# A nanobody against the strands and loops of a bacterial ribosome-associated protein

A surface of short strands and connecting loops poses a mixed chemical problem. Exposed backbone and polar side chains lie beside nonpolar groups, and a binder must fit them all while compensating for the water it displaces. Here the surface belongs to a bacterial ribosome-associated protein, possibly a single domain of it, and the binder is a nanobody of 119 residues.

Target sequence: MKEFILEDREFIELYKILKIAGWASSGGEAKAVIAEGQVLVNGVTETQKRKKIIAGDSVAFKNEIISVHAK

Starting nanobody: EVQLVESGGGVVQPGGSLRLSCAASGFTISSAVMYWYRQAAGIERELIASIYPDGSHIYVDSVKGRFTISRDNSENTMYLQMNSLRAEDTGLYYCAALIFENNQWQAYWGQGTLVTVSS

Predicted structure:
């Protein structure tokens, strides 16, 4: 399970996680993947491309999962 | 076959306590991300607590200090200890599991156990 550290952010938008993780090569591709229902946030299909992801959330896509942490 | 079965719900007065159980079968709970969700009438389900395979756990602010998530790997069971219950805690409580199967992460849900907090 990969970890993403928020650092100074209170949240990160879902599509940006897909780009940072390398699951999508562009913001447009990331948004399309989310809109198609391919991403789970805390075990629930999420279609809001700009869903605010906070510390404690999990983001899963296919065989990949990221846990999001503060600091 | 993956199954999650919640139990321990009931009617309790404000300030009371309940312990919910989520009995898992068909997978090992220590290998999954486990969640408690709740759903009040007319509202979408909300995440309230998580426990990760490494044992780390997270709570939403509204339940911090009152609820404790835990698991007993030998019983393959997750728990939610709910203390200092309030009327706004009333709802249907679900456990959920995020499991790695067939080369992808898949979510499974229980049927829910009802918690009613009323005077």
């Amino acid at each position: 399970m990969k970890e993403f550290i928020l650092e100074d952010r209170e949240f990160i938008e879902l599509y940006k996680i897909l780009k940072i993780a390398g699951w999508a090569s562009s913001g447009g591709e990331a948004k399309a993947v989310i809109a198609e229902g391919q991403v789970l946030v805390n075990g629930v299909t999420e279609t809001q491309k700009r869903k605010k992801i906070i510390a404690g959330d999990s983001v899963a896509f296919k065989n990949e999962i990221i846990s999001v942490h503060a600091k | 076959e993956v199954q999650l079965v919640e139990s321990g719900g009931g009617v309790v007065q404000p300030g009371g306590s309940l312990r919910l159980s989520c009995a898992a079968s068909g997978f090992t709970i220590s290998s999954a991300v486990m969640y408690w969700y709740r759903q009040a009438a007319g509202i979408e389900r909300e995440l309230i607590a998580s426990i990760y395979p490494d044992g780390s756990h997270i709570y939403v602010d509204s339940v911090k200090g009152r609820f404790t998530i835990s698991r007993d790997n030998s019983e393959n069971t997750m728990y939610l200890q709910m203390n200092s219950l309030r009327a706004e805690d009333t709802g249907l409580y679900y456990c959920a599991a995020l499991i790695f199967e067939n080369n992808q992460w898949q979510a499974y849900w229980g049927q829910g156990t009802l918690v009613t907090v009323s005077s």

All structures and binding effects described here are computer predictions, with none measured. Residues are numbered sequentially along each chain, without an antibody numbering scheme.

In the starting model, the nanobody's Tyr35, Tyr37, Leu47, Ala107 and Trp109 gather around the target loop from Asn42 to Val44. CDR2, the second of the nanobody's three binding loops, meets the target strand at Gly56 to Ser58, while CDR3 covers the region from Ala60 to Ile65. Each round makes one replacement in the parent, the best design up to that point.

## The central tyrosine and the CDR3 aromatics

Round 1 makes Tyr35Thr in CDR1, and the variant scores far below the parent. Tyr35 rests against target Asn42 and hydrogen-bonds to target Ser58, linking a loop to a strand. With threonine, the complex cannot be modelled reliably. Threonine also has a hydroxyl, but probably holds it too near the backbone to bridge that distance.

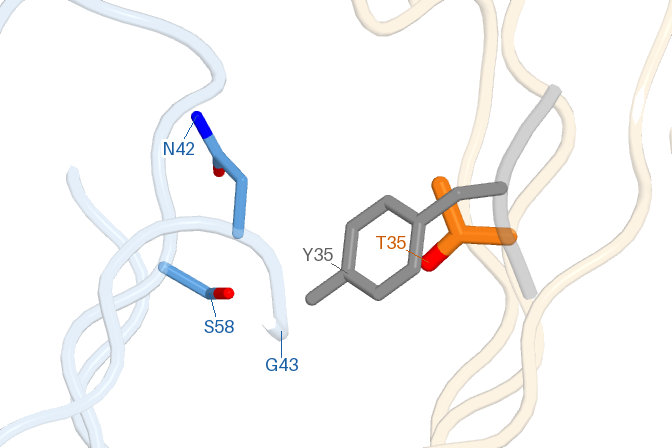
Tyr35Thr, with the old side chain in gray, the new one in orange, and target Asn42, Gly43 and Ser58 in blue. The close-ups each come from a single predicted structure, whose polar contacts are dashed; the text counts only contacts that most of the models share.

In round 2, Phe100Tyr in CDR3 reduces predicted binding. The phenylalanine ring lies against target Asn63, whereas the tyrosine variant has no dependable placement on the target. An added hydroxyl needs both room and a partner and may lack either here, although no contacts are available to settle the cause.

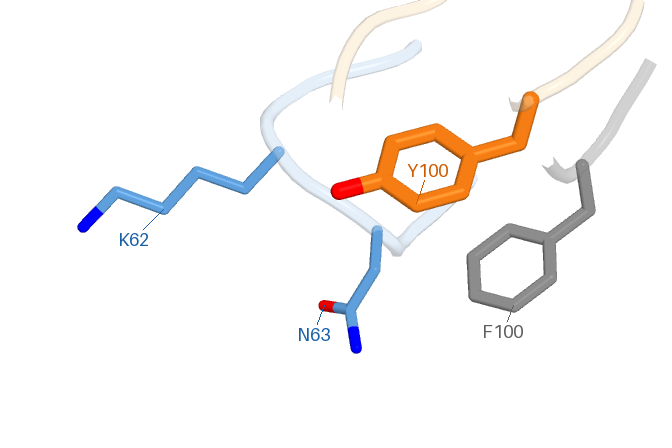
Phe100Tyr beside target Lys62 and Asn63.

Round 3, Trp105Asn, scores far below the parent. This CDR3 tryptophan spreads over target Ala60, Asn63, Glu64 and Ile65, and its backbone hydrogen-bonds to the backbone of target Lys62. The asparagine variant yields no trustworthy complex, plausibly because a small polar amide cannot replace the broad face of an indole.

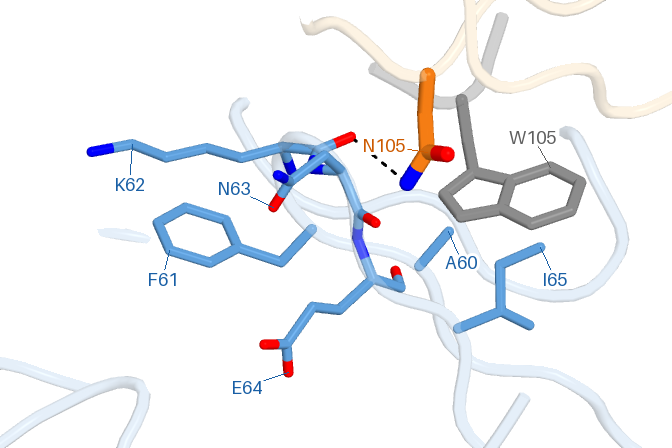
Trp105Asn with the target segment from Ala60 to Ile65.

## CDR1 and CDR2 near the ends of the target chain

Val33Ile, in round 4, improves predicted binding. Valine at this CDR1 position only grazes target Met1 and Ile65, while isoleucine, larger by one carbon, settles against Met1. The nanobody's Tyr52 stops packing against target Ser58, but the closer nonpolar fit with methionine appears to outweigh that loss. The Ile33 design becomes the parent.

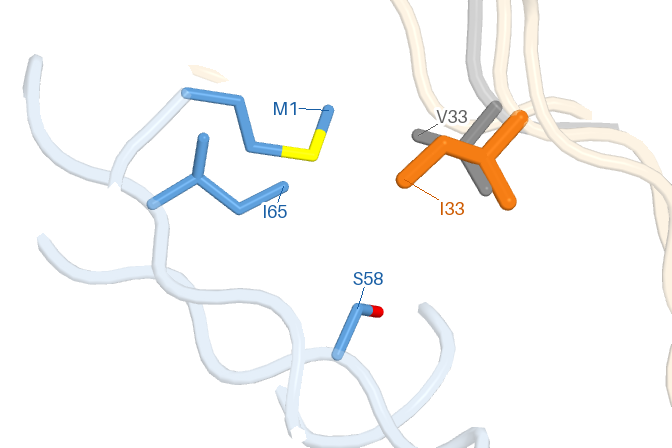
Val33Ile among target Met1, Ser58 and Ile65.

Round 5 makes Ile58Tyr in CDR2, which scores far above the parent. Isoleucine contacts only target Gly56. Tyrosine covers target Ala55 as well and hydrogen-bonds to target His69. Nearby, the nanobody's Tyr52 gains packing against target Gly56 and a hydrogen bond to the backbone of target Ser58.

Alanine and glycine leave the main chain accessible to a flat ring, and a histidine can pair with the hydroxyl at the ring's tip. The gain probably combines this fit with better seating of Tyr52. Tyr58 is carried forward alongside Ile33.

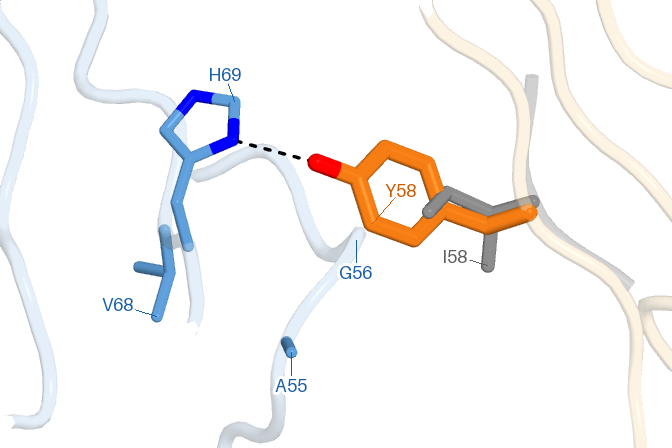
Ile58Tyr with target Ala55, Gly56, Val68 and His69.

## Around the target's Asn42 loop and Met1

In round 6, Ala107Leu greatly reduces predicted binding. Both side chains touch target Gly43 from CDR3, so the differences lie elsewhere. The nanobody's Tyr37 loses contact with target Val44, and target Lys62 loses both its packing with Gln104 and its backbone hydrogen bond with Trp105. The bulkier leucine seems to wedge the neighbouring surfaces apart.

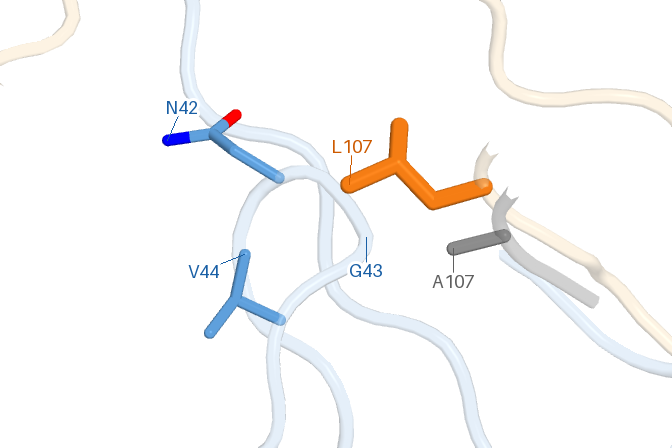
Ala107Leu facing target Asn42, Gly43 and Val44.

Round 7 tries Ala107His, and it too scores far below the parent. Histidine keeps the contact with target Gly43, but the nanobody's Gln104 packing and Trp105 backbone bond to target Lys62 again disappear. Similar losses from a polar ring and an aliphatic branch suggest that size is the difficulty. Alanine stays.

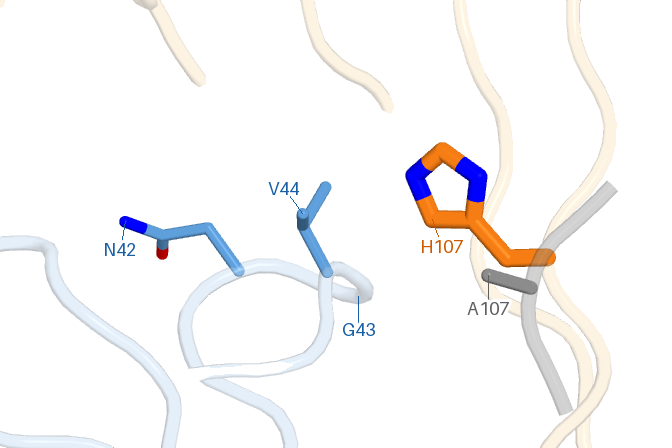
Ala107His at the target loop from Asn42 to Val44.

With Ile33Glu in round 8, predicted binding is sharply reduced. Isoleucine provides a nonpolar partner for target Met1, and the glutamate variant has no reliable bound arrangement. Taken with the valine result, this suggests that the position rewards added hydrocarbon but cannot repay the cost of stripping water from a carboxylate.

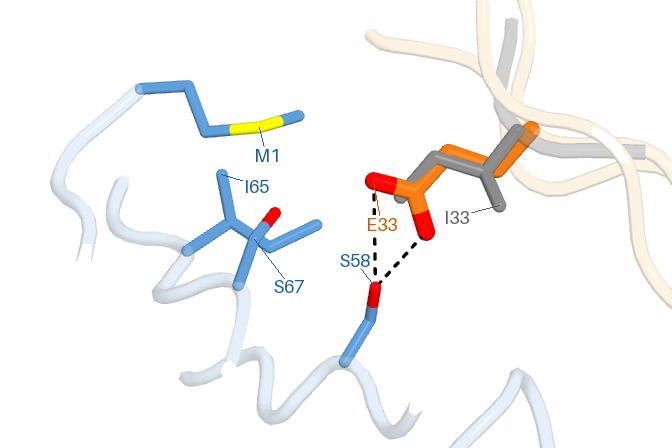
Ile33Glu near target Met1, Ser58, Ile65 and Ser67.

Round 9, Tyr35His, scores far below the parent. Where tyrosine joins target Asn42 and Ser58, histidine leaves the placement of the nanobody uncertain. An aromatic ring capable of hydrogen bonding is apparently insufficient, perhaps because imidazole is shorter and more polar than the tyrosine side chain.

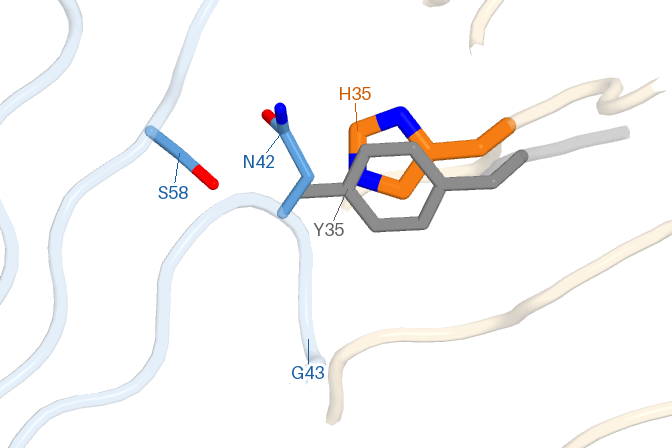
Tyr35His alongside target Asn42, Gly43 and Ser58.

## Between the target's Gly43 and the neighbouring strands

Leu98Glu, in round 10, greatly reduces predicted binding. In the parent, this CDR3 leucine lies against target Gly43 and Ile65. Glutamate still touches Gly43 and adds hydrogen bonds to its backbone and to target Ser58, but gives up Ile65. The new bonds probably fail to cover the cost of burying a charge and losing a hydrophobic contact.

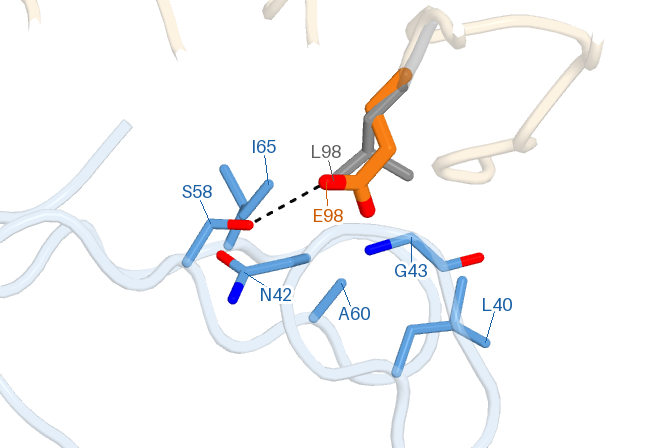
Leu98Glu amid target Leu40, Asn42, Gly43, Ser58, Ala60 and Ile65.

Round 11 makes Pro53Tyr in CDR2, and the design scores far below the parent. Proline only brushes target Met1, whereas tyrosine makes fuller contact with it. The adjacent Tyr52, however, shifts its packing from target Gly56 to target Ser58. Proline restricts backbone rotation, so its value may lie in shaping the loop that presents Tyr52.

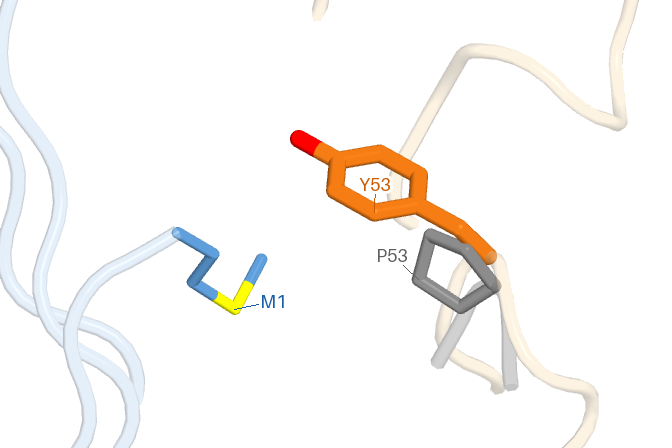
Pro53Tyr next to target Met1.

In round 12, Leu98Gly leaves predicted binding much reduced. Glycine removes the side chain that spans target Gly43 and Ile65, and no dependable complex emerges. An unfilled space at the interface and a looser CDR3 backbone are both plausible causes.

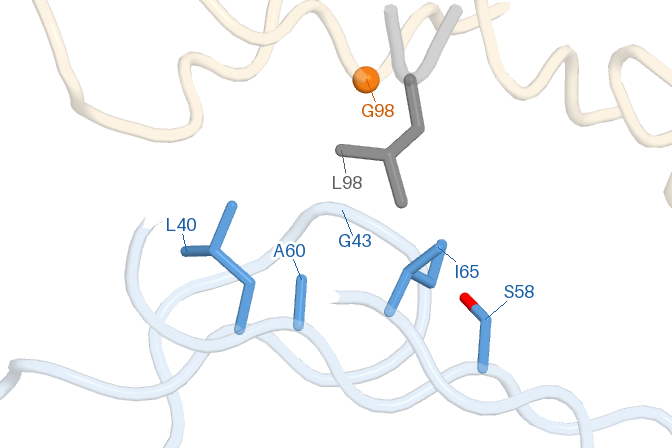
Leu98Gly with target Leu40, Gly43, Ser58, Ala60 and Ile65.

Tyr52Asn, the replacement in round 13, scores far below the parent. Tyr52 fits against target Met1, Gly56 and Ser67 and hydrogen-bonds to the target backbone at Gly56, Asp57 and Ser58. Asparagine retains only a glancing contact with Ser58, and the nanobody's Tyr35 also loses its bond to that serine. The large ring thus appears to support an interaction beyond its own.

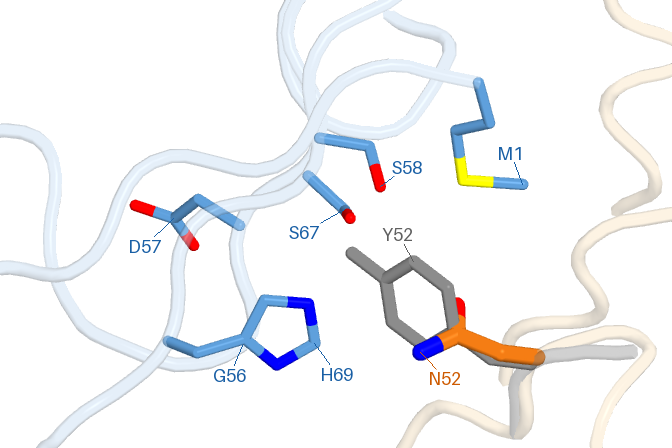
Tyr52Asn opposite target Met1, Gly56 to Ser58, Ser67 and His69.

Round 14 tests Tyr35Trp, which scores below the parent. Tryptophan lies against target Asn42 and Gly43, and the nanobody's Tyr52 regains packing with target Ser58, but the hydrogen bond from position 35 to that serine is gone. The setback is smaller than with threonine or histidine. A large ring seems to do part of the job, with the tyrosine hydroxyl likely supplying the rest.

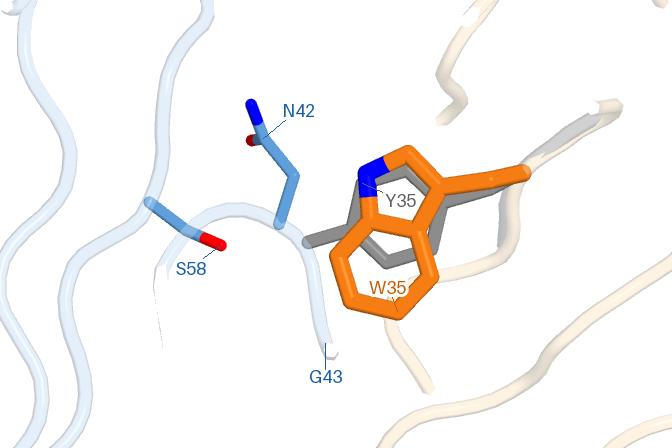
Tyr35Trp shown with target Asn42, Gly43 and Ser58.

With Leu98Gln in round 15, predicted binding is greatly reduced. Glutamine hydrogen-bonds to the backbone of target Gly43 and to target Ser58, but loses leucine's packing against Gly43 and Ile65. Because glutamine is neutral, charge is unlikely to be the whole explanation for the glutamate result. Both variants trade nonpolar contact for polar bonds, apparently a poor exchange here.

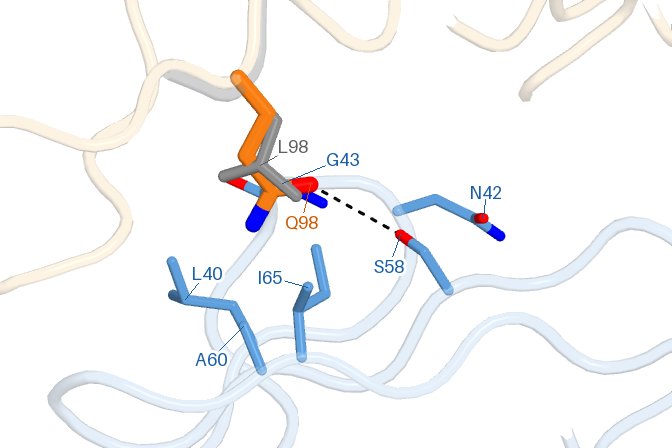
Leu98Gln among target Leu40, Asn42, Gly43, Ser58, Ala60 and Ile65.

Round 16, Leu98Tyr, scores far below the parent. Leucine's fit between target Gly43 and Ile65 gives way to a complex too uncertain to interpret. The rigid ring may simply be too large. Together with glycine, glutamate and glutamine, it points to a space suited to a medium-sized aliphatic group.

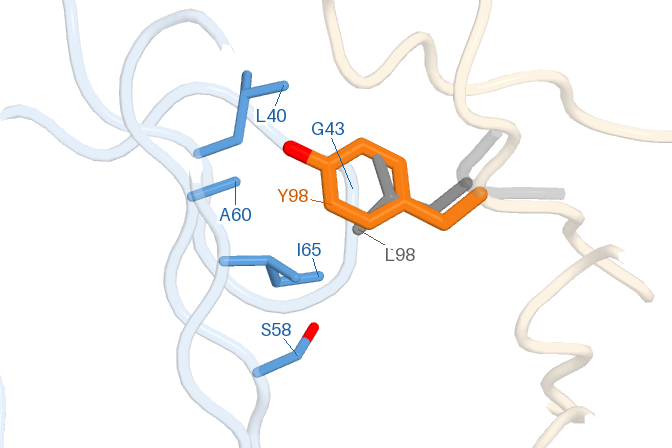
Leu98Tyr near target Leu40, Gly43, Ser58, Ala60 and Ile65.

## The surfaces beneath the nanobody's Trp105 and Tyr52

In round 17, Trp105Phe strongly reduces predicted binding. Like tryptophan, phenylalanine touches target Ala60, Asn63, Glu64 and Ile65 and keeps the backbone bond to target Lys62. The contacts therefore do not explain the result. A smaller ring might reach the same residues while covering less of each.

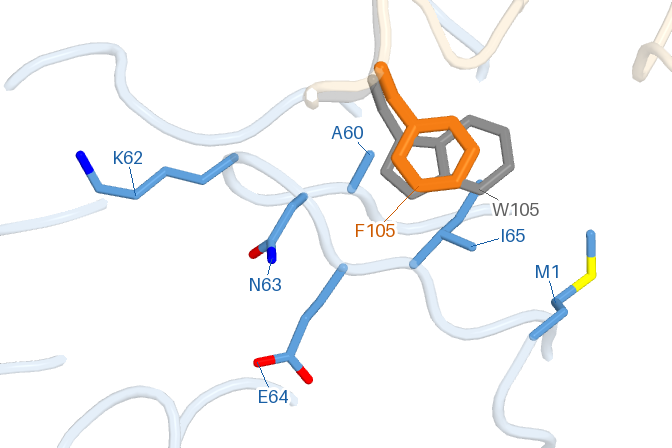
Trp105Phe with target Met1, Ala60 and Lys62 to Ile65.

Round 18 makes Tyr52Gln, and the variant scores far below the parent. Glutamine forms a hydrogen bond to target Ser67 but loses tyrosine's packing and its bonds to the target backbone from Gly56 to Ser58. As with asparagine, the bond between the nanobody's Tyr35 and target Ser58 disappears. Neither amide seems able to reproduce the ring's combination of surface and reach.

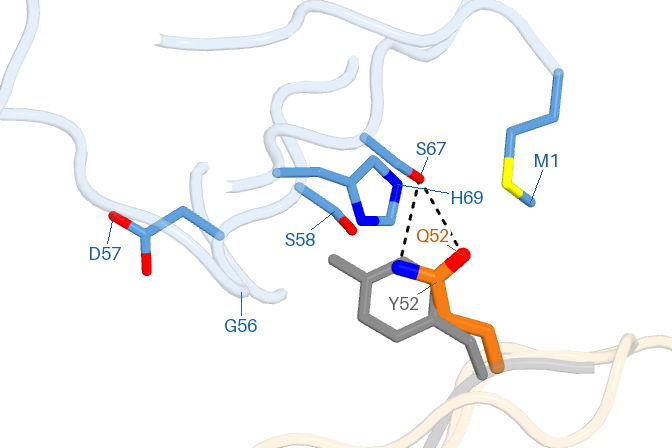
Tyr52Gln facing target Met1, Gly56 to Ser58, Ser67 and His69.

Trp105Met, in round 19, greatly reduces predicted binding. Methionine preserves contact with target Ala60 and Ile65 and the backbone bond to target Lys62, but no longer lies against target Asn63 or Glu64. Hydrophobic character alone appears insufficient, and all three replacements at this position are consistent with a need for the full breadth of the indole.

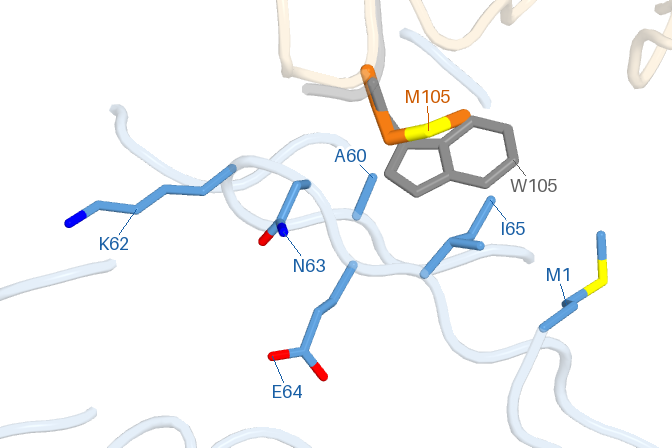
Trp105Met beside target Met1, Ala60 and Lys62 to Ile65.

## The assembled interface

The best design is Val33Ile + Ile58Tyr, the parent established in round 5. It scores far above the starting nanobody, and its interface is modelled with confidence.

Final nanobody: EVQLVESGGGVVQPGGSLRLSCAASGFTISSAIMYWYRQAAGIERELIASIYPDGSHYYVDSVKGRFTISRDNSENTMYLQMNSLRAEDTGLYYCAALIFENNQWQAYWGQGTLVTVSS

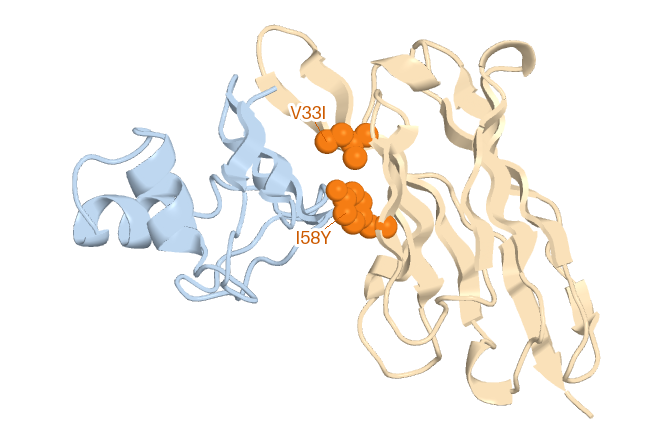
The whole final complex, with the target in pale blue, the nanobody in pale orange, and the side chains from Val33Ile + Ile58Tyr as orange spheres.

The predictions favor a binder whose aromatic side chains combine packing with well-placed hydrogen bonds. Tyr52 engages the target backbone from Gly56 to Ser58, Tyr35 links target Asn42 to Ser58, and Tyr58 covers target Ala55 and Gly56 while reaching His69. In CDR3, the preference is for tryptophan at 105, across target Ala60 and Asn63 to Ile65, and for phenylalanine over tyrosine at 100.

Between these rings, the favored side chains are nonpolar and closely sized: isoleucine at 33 against target Met1, leucine at 98 between target Gly43 and Ile65, and a small alanine at 107 against Gly43. Proline is preferred to tyrosine at 53, probably for loop shape. The nanobody's framework residues Tyr37, Leu47 and Trp109 contact the target's Asn42 loop, and its Asp54 sits near the like charge of target Glu3, but none of these positions is tested.

The predictions argue against shrinking the aromatics at binder positions 35, 52 and 105, adding bulk at 107, and placing a charge at 33. At 98, they disfavor removing the side chain, enlarging it to a ring or making it polar, even when the polar group forms new hydrogen bonds to the target.